# Fitting a nanobody to a helical face of a DUF1311 protein

How does a binder cover greasy side chains while satisfying the polar and charged ones beside them? That is the problem at this mostly helical site on a DUF1311 domain-containing protein from Silanimonas sp. All structures and outcomes here are model predictions, not measurements.

Target: MVRILVPLLLCAAFAPGSTSASDRQFTSCMHRAGGITLEMLNCIGQAQERAEARLATTLSKAIGSLSPSRHDSLGDAQRAWLAYRRAHCGFLADPEGGTSASLVSADCWLSLTQERVAFLDTLVDHSTVLLR

Starting nanobody: QVQLVESGGGLVQAGGSLRLSCAASGRTSNIRYMGWFRQAPGKERDIVAAIFRGPPVTYYADSVKGRFTISRDNAKNTVYLQMNSLKPEDTAVYYCNAGVRPSGSDEQYDSWGQGTQVTVSS

Structure prediction before any mutation:
């Protein structure tokens, strides 16, 4: 509840995060979960699905914004990042860490995915490329 | 439209093992998580274990952690519960559960199996 809010406000102030319908859906879902681990994991899962869809779309747009000579390098970076996400968040799923370990791992997956989307979006360019 | 079929329950002595299976059919791509609940006589149905599609995490009730293992065979759309070091207090009807979100829907509902009896004698 309160402890996460304080760090999130500080992170939001310095990170170009999304304050979107997806963020509102996630926050509302977590509120309804009322601290019940299984319900919170379900909320994170739904948010992860939305983030994966954004990841796929943003990656496609980034590729379309880059010359073909850059495509292999971006693909390599993406594959490495996918492997990193799996390993890092898997490490946080400490089997001896009780019910909170699963939440920490699931949150890691969501946070890293959202951060990756934000990075890939910088490659799409902020101009009206589709309108030129 | 997800159907769940359980198998593997039975009678076993304390300290023994059982493996429950739950095969999912129908629109299985709509399944977001699968899990096991149990209900002992006179008690409420309680979560035992769950496995999520994404993020790929597992959850265990404290009472079974270290003794039970949930796993998934993606090719068969089947979830297993390996129950080791069984105790009399594990005696219950075990239910397979799936969280299902139909394509194009914002709502998620639970689908349930018929239940399978596990009896652990001392």
């Amino acid at each position: 509840m309160v402890r996460i809010l304080v760090p999130l406000l500080l992170c939001a102030a310095f990170a170009p995060g999304s304050t979107s319908a997806s963020d509102r859906q996630f926050t509302s879902c977590m509120h309804r979960a009322g601290g019940i681990t299984l319900e919170m994991l379900n909320c994170i899962g739904q948010a992860q699905e939305r983030a994966e869809a954004r990841l796929a779309t943003t990656l496609s747009k980034a590729i379309g914004s880059l010359s073909p000579s850059r495509h292999d390098s971006l693909g390599d970076a993406q594959r490495a990042w996918l492997a990193y996400r799996r390993a890092h968040c898997g490490f946080l799923a400490d089997p001896e860490g009780g019910t909170s370990a699963s939440l920490v791992s699931a949150d890691c997956w969501l946070s890293l995915t959202q951060e990756r989307v934000a990075f890939l979006d910088t490659l799409v360019d902020h101009s009206t490329v589709l309108l030129r | 439209q997800v159907q769940l079929v359980e198998s593997g329950g039975g009678l076993v002595q304390a300290g023994g093992s059982l493996r429950l299976s739950c095969a999912a059919s129908g629109r299985t791509s709509n399944i977001r998580y699968m899990g096991w609940f149990r209900q002992a006589p006179g008690k409420e149905r309680d979560i035992v274990a769950a496995i999520f599609r994404g993020p790929p995490v597992t959850y265990y009730a404290d009472s079974v952690k270290g003794r039970f293992t949930i796993s998934r065979d993606n090719a068969k759309n089947t979830v297993y519960l390996q129950m080791n070091s069984l105790k009399p207090e594990d005696t219950a009807v075990y239910y397979c559960n799936a969280g299902v979100r139909p394509s194009g829907s914002d709502e998620q509902y639970d689908s349930w199996g018929q239940g399978t009896q596990v009896t652990v004698s001392s």

Numbering runs sequentially along each chain and follows no antibody scheme. Every change is to the nanobody, and each trial builds on and is compared with the best design so far, the incumbent.

## Trial 1: R32Y

Arg32 in CDR1 forms a salt bridge with target Glu49. What happens when tyrosine replaces it?

Result: The modelled interaction gets much weaker. Tyr32 packs against and hydrogen-bonds to target Asn42, but this apparently cannot repay the lost charge pair.

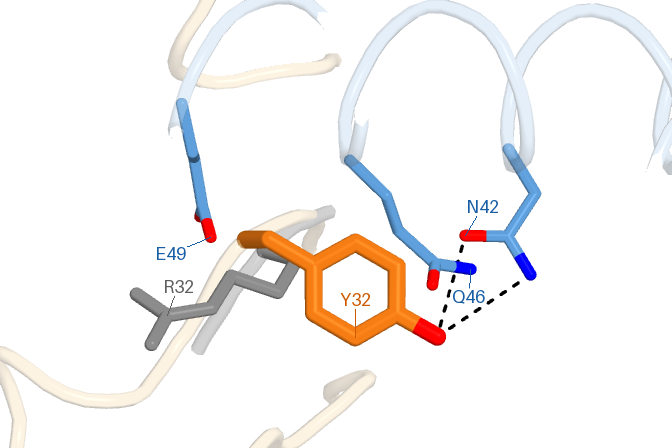
R32Y near target Asn42, Gln46 and Glu49, with the old side chain gray, the new one orange and target residues blue. The close-ups each come from a single predicted structure, whose polar contacts are dashed; the text goes by what most predictions agree on, which may be fewer bonds.

## Trial 2: R32E/Y59W

Arg32 pairs with target Glu49, while Tyr59 in CDR2 rests on target Thr37 and Thr99. How do an acid and a larger ring fare?

Result: Predicted affinity falls sharply, and no reliable pose emerges. Repulsion between Glu32 and target Glu49 is plausible, though the tryptophan may contribute.

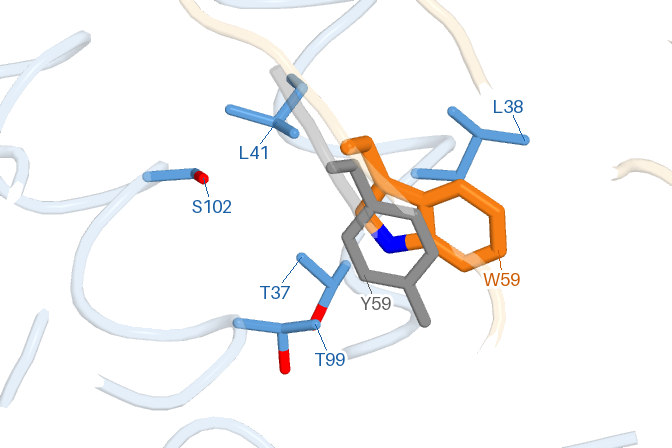
Y59W beside target Thr37, Leu38, Leu41 and Thr99.

## Trial 3: T58S/Q108T

Thr58 in CDR2 makes a backbone hydrogen bond to target Ser102, and Gln108 in CDR3 hydrogen-bonds to target Asn42. What do smaller polar residues do?

Result: The modelled interaction weakens. Both bonds give way to glancing contacts. Thr108 is probably too short to reach, but either change could be responsible.

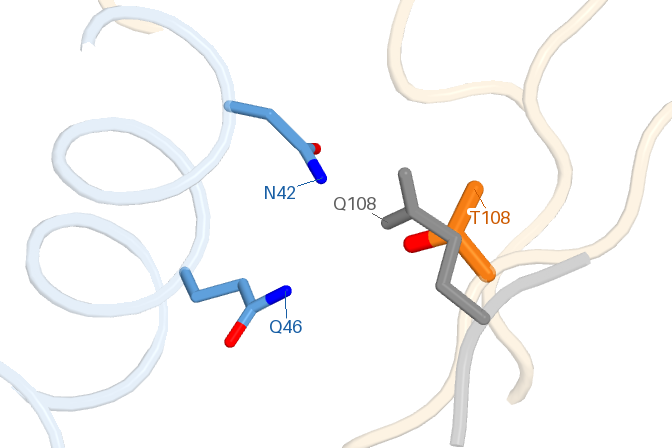
Q108T beside target Asn42 and Gln46.

## Trial 4: G54D/P55E

In CDR2, Gly54 grazes target Gly45 and Gln48, while Pro55 packs against target Ile44, Gln48, Ala106 and Trp109. What follows when both become acids?

Result: Predicted affinity drops steeply, with no dependable pose. Burying charge against this largely nonpolar patch is probably costly, and the loop may also change shape.

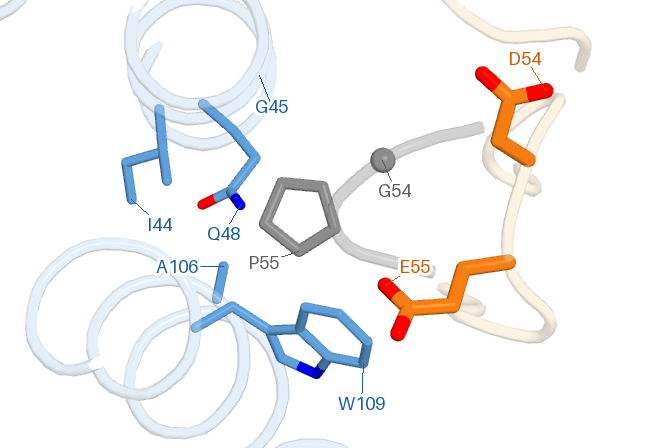
G54D/P55E laid onto the incumbent's pose, near target Ile44, Gln48, Ala106 and Trp109.

## Trial 5: E107D

Glu107 in CDR3 has no lasting contact with the target. Does shortening it matter?

Result: Predicted affinity rises, and this variant becomes the incumbent. Asp107 makes no steady contact either, so the contacts leave the gain unexplained.

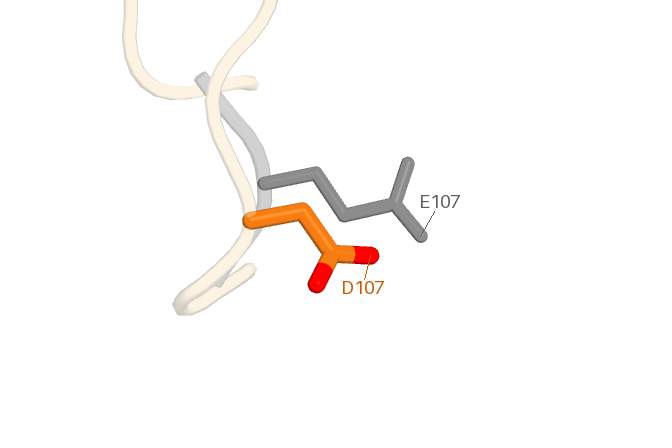
E107D, with no target residue close enough to draw.

## Trial 6: P55S/V57N

Pro55 covers target Ile44, Gln48, Ala106 and Trp109, and its CDR2 neighbour Val57 now lies against target Leu41 and Ala106. How do neutral polar replacements compare?

Result: The modelled interaction becomes far weaker, and the pose is uncertain. The pair probably gives up hydrophobic packing without finding hydrogen-bond partners.

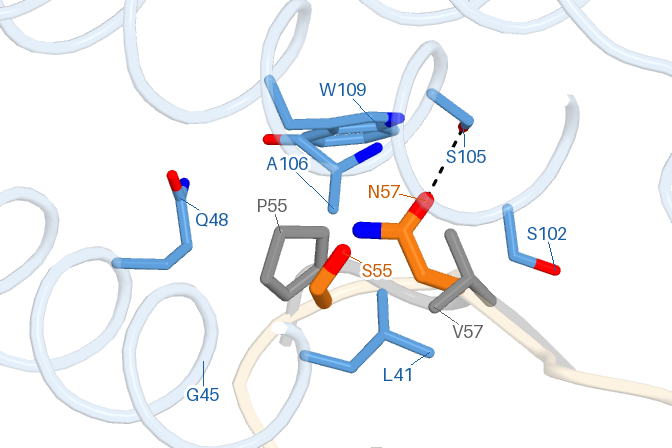
P55S/V57N near target Leu41, Ala106 and Trp109.

## Trial 7: G54Y/Q108R

Gly54 skims target Gly45 and Gln48, and Gln108 now only brushes target Asn42 and Gln46. What do larger side chains bring?

Result: Predicted affinity falls. Tyr54 packs against target Glu52 and Arg108 forms a salt bridge with target Glu39, but Pro55 loses target Ile44. The added bulk may disturb the existing fit.

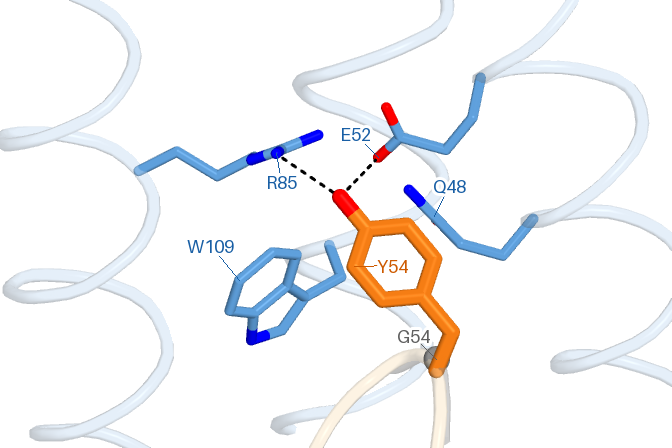
G54Y near target Gln48, Glu52 and Trp109.

## Trial 8: G54A/P102R

Gly54 lightly touches target Gly45 and Gln48, while Pro102 in CDR3 has no steady partner. What is the effect of alanine and arginine here?

Result: The modelled interaction gets stronger, and both changes are carried forward. Neither residue adds a contact. Elsewhere, binder Lys65 gains a hydrogen bond to the backbone of target Gly98, and binder Arg101 loses its salt bridge with target Glu49. The loops may settle differently, but neither change can be credited alone.

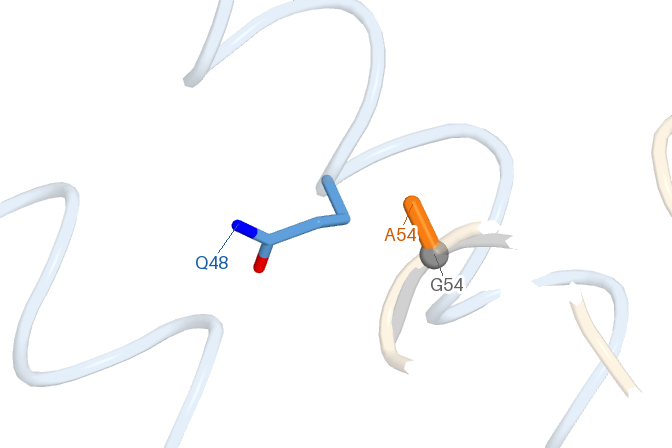
G54A beside target Gln48.

## Trial 9: N30G

Asn30 in CDR1 makes no consistent target contact. What does removing its side chain do?

Result: Predicted affinity is about the same, so the incumbent stays. Gly30 also lacks a steady partner, suggesting that this side chain contributes little.

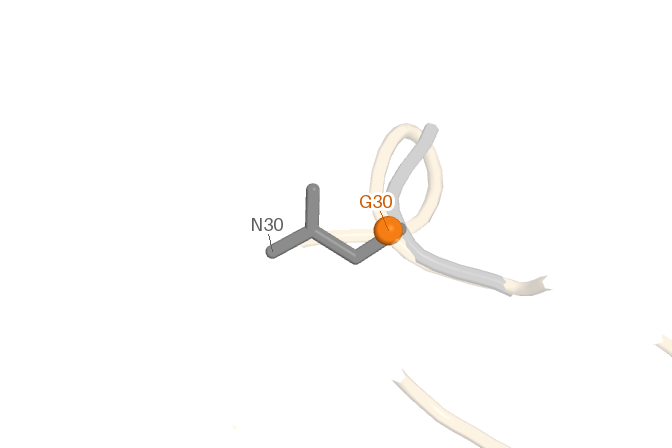
N30G, with no target residue in drawing range.

## Trial 10: F52Y/T58G

Phe52 in CDR2 packs against target Leu38, Leu41 and Asn42, and the Thr58 backbone bonds to target Ser102. What if one gains a hydroxyl and the other loses its side chain?

Result: A large fall in predicted affinity follows. Gly58 keeps the backbone bond, but Tyr52 retains only target Leu41. The hydroxyl may fit poorly beside the leucines, and glycine may loosen the loop.

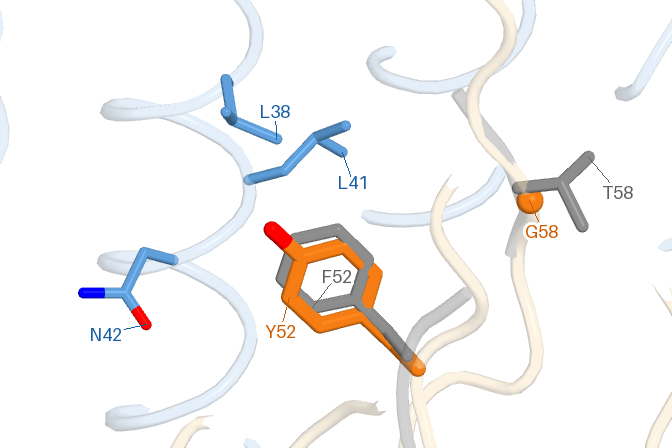
F52Y/T58G, with target Leu38, Leu41 and Asn42.

## Trial 11: R32K/T58I

Arg32 packs along target Gln46 and Glu49 and forms a salt bridge with the latter; Thr58 bonds to target Ser102. How do lysine and isoleucine compare?

Result: The modelled interaction gets weaker. Lys32 keeps the salt bridge but loses target Gln46, while Ile58 only grazes target Ser102. Either loss could account for the decline.

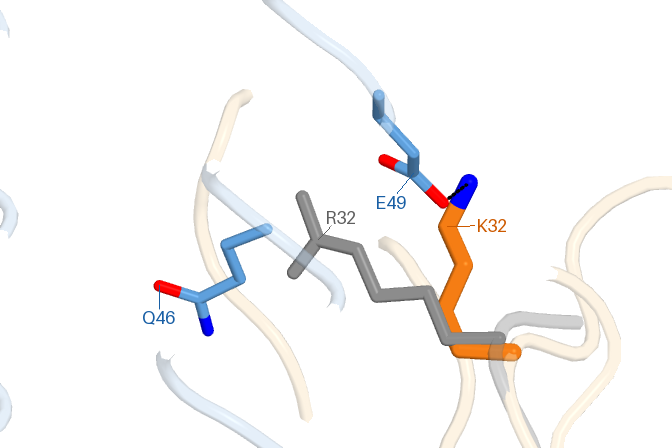
R32K beside target Gln46 and Glu49.

## Trial 12: Y59W

Tyr59 now sits against target Thr37 and Leu41. What does tryptophan do on its own?

Result: Predicted affinity declines. Trp59 keeps target Leu41 and reaches Leu38 and Thr99, but leaves Thr37. Tyrosine's shape seems to suit this spot better. The milder setback hints that R32E contributed in trial 2, although the incumbent has since changed.

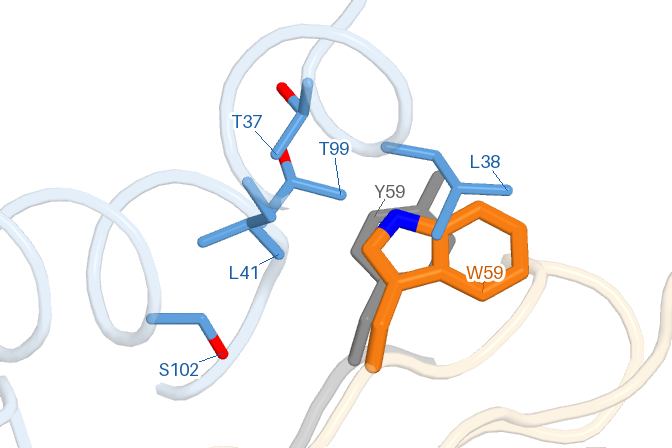
Y59W among target Thr37, Leu38, Leu41 and Thr99.

## Trial 13: P55V/G99V

Pro55 packs against target Ile44, Gln48, Ala106 and Trp109, while Gly99 in CDR3 has no steady contact. What happens with valine at both?

Result: Predicted affinity rises, making this the new incumbent. Val55 keeps those partners except Ile44, and binder Val99 makes no lasting contact. Binder Ala54 now packs against target Gly45 and Gln48, and binder Tyr33 against target Leu38, though the Lys65 bond disappears. Valine preserves the nonpolar character of position 55 and may let CDR2 sit closer, but G99V could also matter.

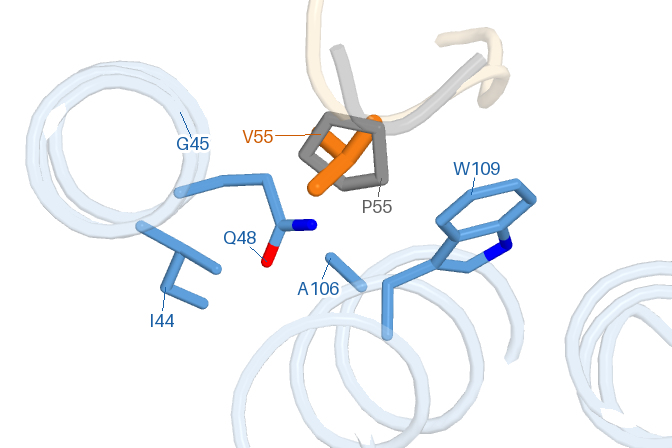
P55V near target Ile44, Gln48, Ala106 and Trp109.

## Trial 14: Y33I

Tyr33 in CDR1 lies against target Leu38 and Asn42. How does a branched aliphatic side chain compare?

Result: The modelled interaction weakens. Ile33 keeps only target Asn42. Binder Phe52 loses its packing on that residue, and binder Gln108 loses its hydrogen bonds to target Asn42 and Gln46. The ring probably helps position its neighbours.

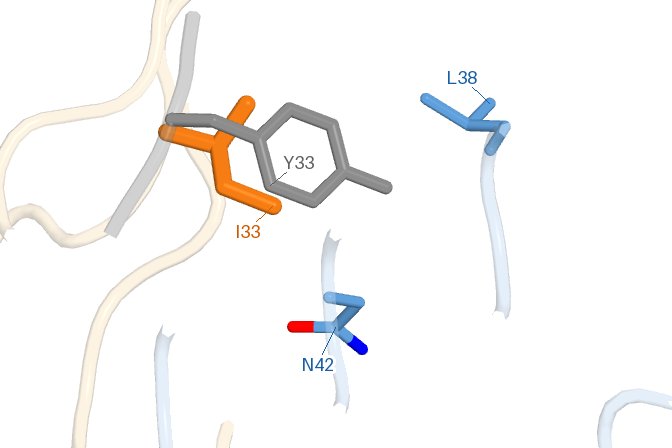
Y33I beside target Leu38 and Asn42.

## Trial 15: D106E

Asp106 in CDR3 hydrogen-bonds to target Gln25. What does a longer acid do?

Result: Predicted affinity holds roughly level, and the incumbent remains. Glu106 trades that bond for a salt bridge with target Arg50 but approaches the like-charged target Glu49, so gains and costs may cancel.

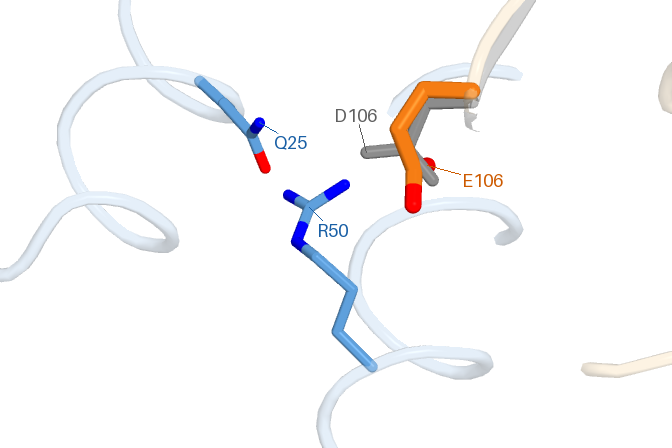
D106E with target Gln25 and Arg50.

## Trial 16: D106Q/Q108N

Asp106 hydrogen-bonds to target Gln25, and Gln108 to target Asn42 and Gln46. How does a different pair of polar residues fare?

Result: Predicted affinity goes down. Gln106 merely brushes target Gln46 and Arg50, while Asn108 grazes target Asn42 and Gln46. The lost hydrogen bonds probably explain it, with the shorter amide at 108 falling out of reach.

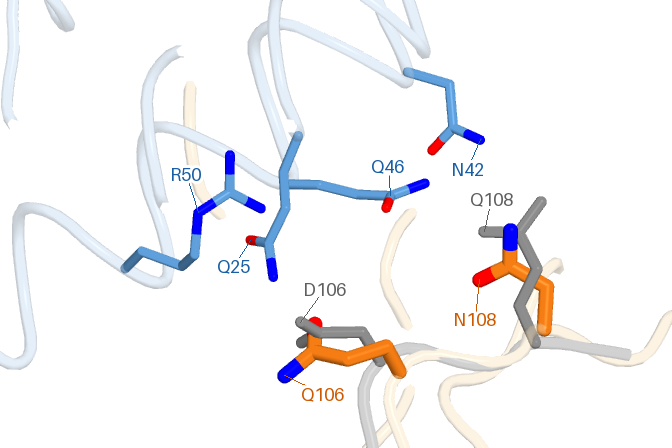
D106Q/Q108N near target Gln25, Asn42, Gln46 and Arg50.

## Trial 17: P56M/T58L

Pro56 in CDR2 rests on target Trp109, and Thr58 makes its backbone bond to target Ser102. What follows from two larger hydrophobic residues?

Result: The modelled interaction is much weaker, with no trustworthy pose. Losing proline's rigidity or crowding position 58 could distort CDR2, but the two effects cannot be separated.

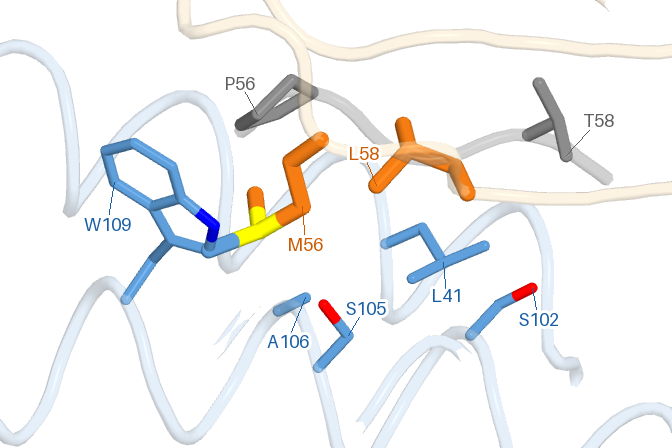
P56M/T58L near target Ser102, Ser105 and Trp109.

## Trial 18: F52L/R101A

Phe52 spans target Leu38, Leu41 and Asn42, while Arg101 in CDR3 just brushes target Glu49. What do smaller side chains do?

Result: Predicted affinity falls. Leu52 holds only target Leu41, and Ala101 has no steady contact. Binder Ala50 meets target Leu38, and binder Arg53 takes over the salt bridge to target Glu49 from Arg32. Gln108 loses its bond to target Gln46. The missing ring may let the interface shift, though R101A could contribute.

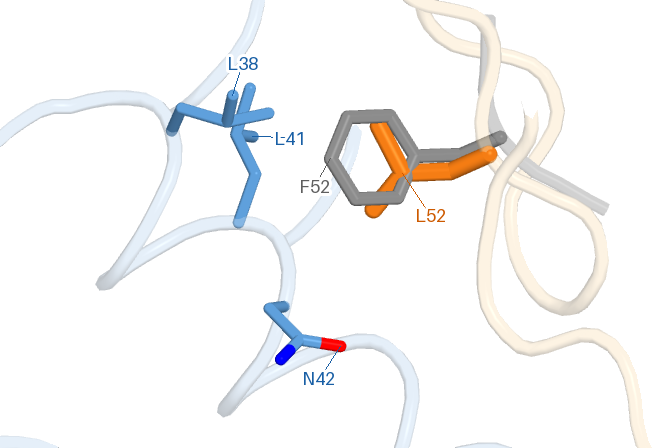
F52L beside target Leu38, Leu41 and Asn42.

## What this target wants

The best design comes from trial 13 and carries G54A/P55V/G99V/P102R/E107D. Its interface is confidently modelled, and its predicted affinity is far above that of the start.

Final nanobody: QVQLVESGGGLVQAGGSLRLSCAASGRTSNIRYMGWFRQAPGKERDIVAAIFRAVPVTYYADSVKGRFTISRDNAKNTVYLQMNSLKPEDTAVYYCNAVVRRSGSDDQYDSWGQGTQVTVSS

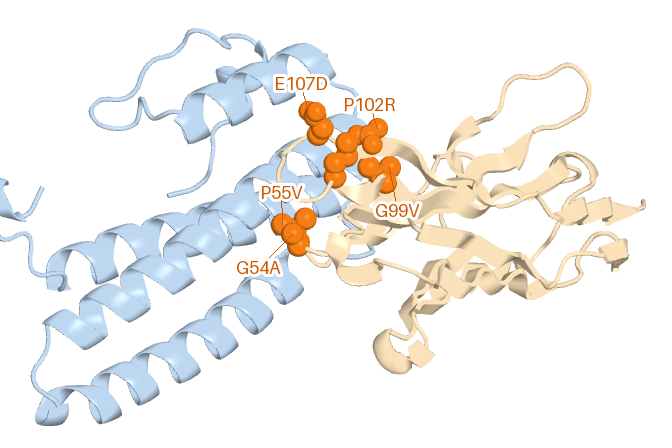
The final complex, with the target pale blue, the binder pale orange and side chains that differ from the start as orange spheres.

The predictions favor aromatic Tyr33, Phe52 and Tyr59 over the target's Leu38 and Leu41 patch, joined by framework Ile47. They also favor compact nonpolar residues at binder positions 54 to 57, covering target Gly45, Gln48, Ser105, Ala106 and Trp109.

For polar contacts, they favor Arg32 against target Glu49, Thr58 with its backbone bond to target Ser102, and Gln108 reaching target Asn42 and Gln46. Either acid serves at binder position 106.

They disfavor losing the positive charge at 32, placing polar or bulky residues at the CDR2 tip, resizing the aromatics and shortening Gln108. Much of this evidence comes from paired changes, so it is firmest for Arg32, Tyr33 and Tyr59, each of which was changed alone.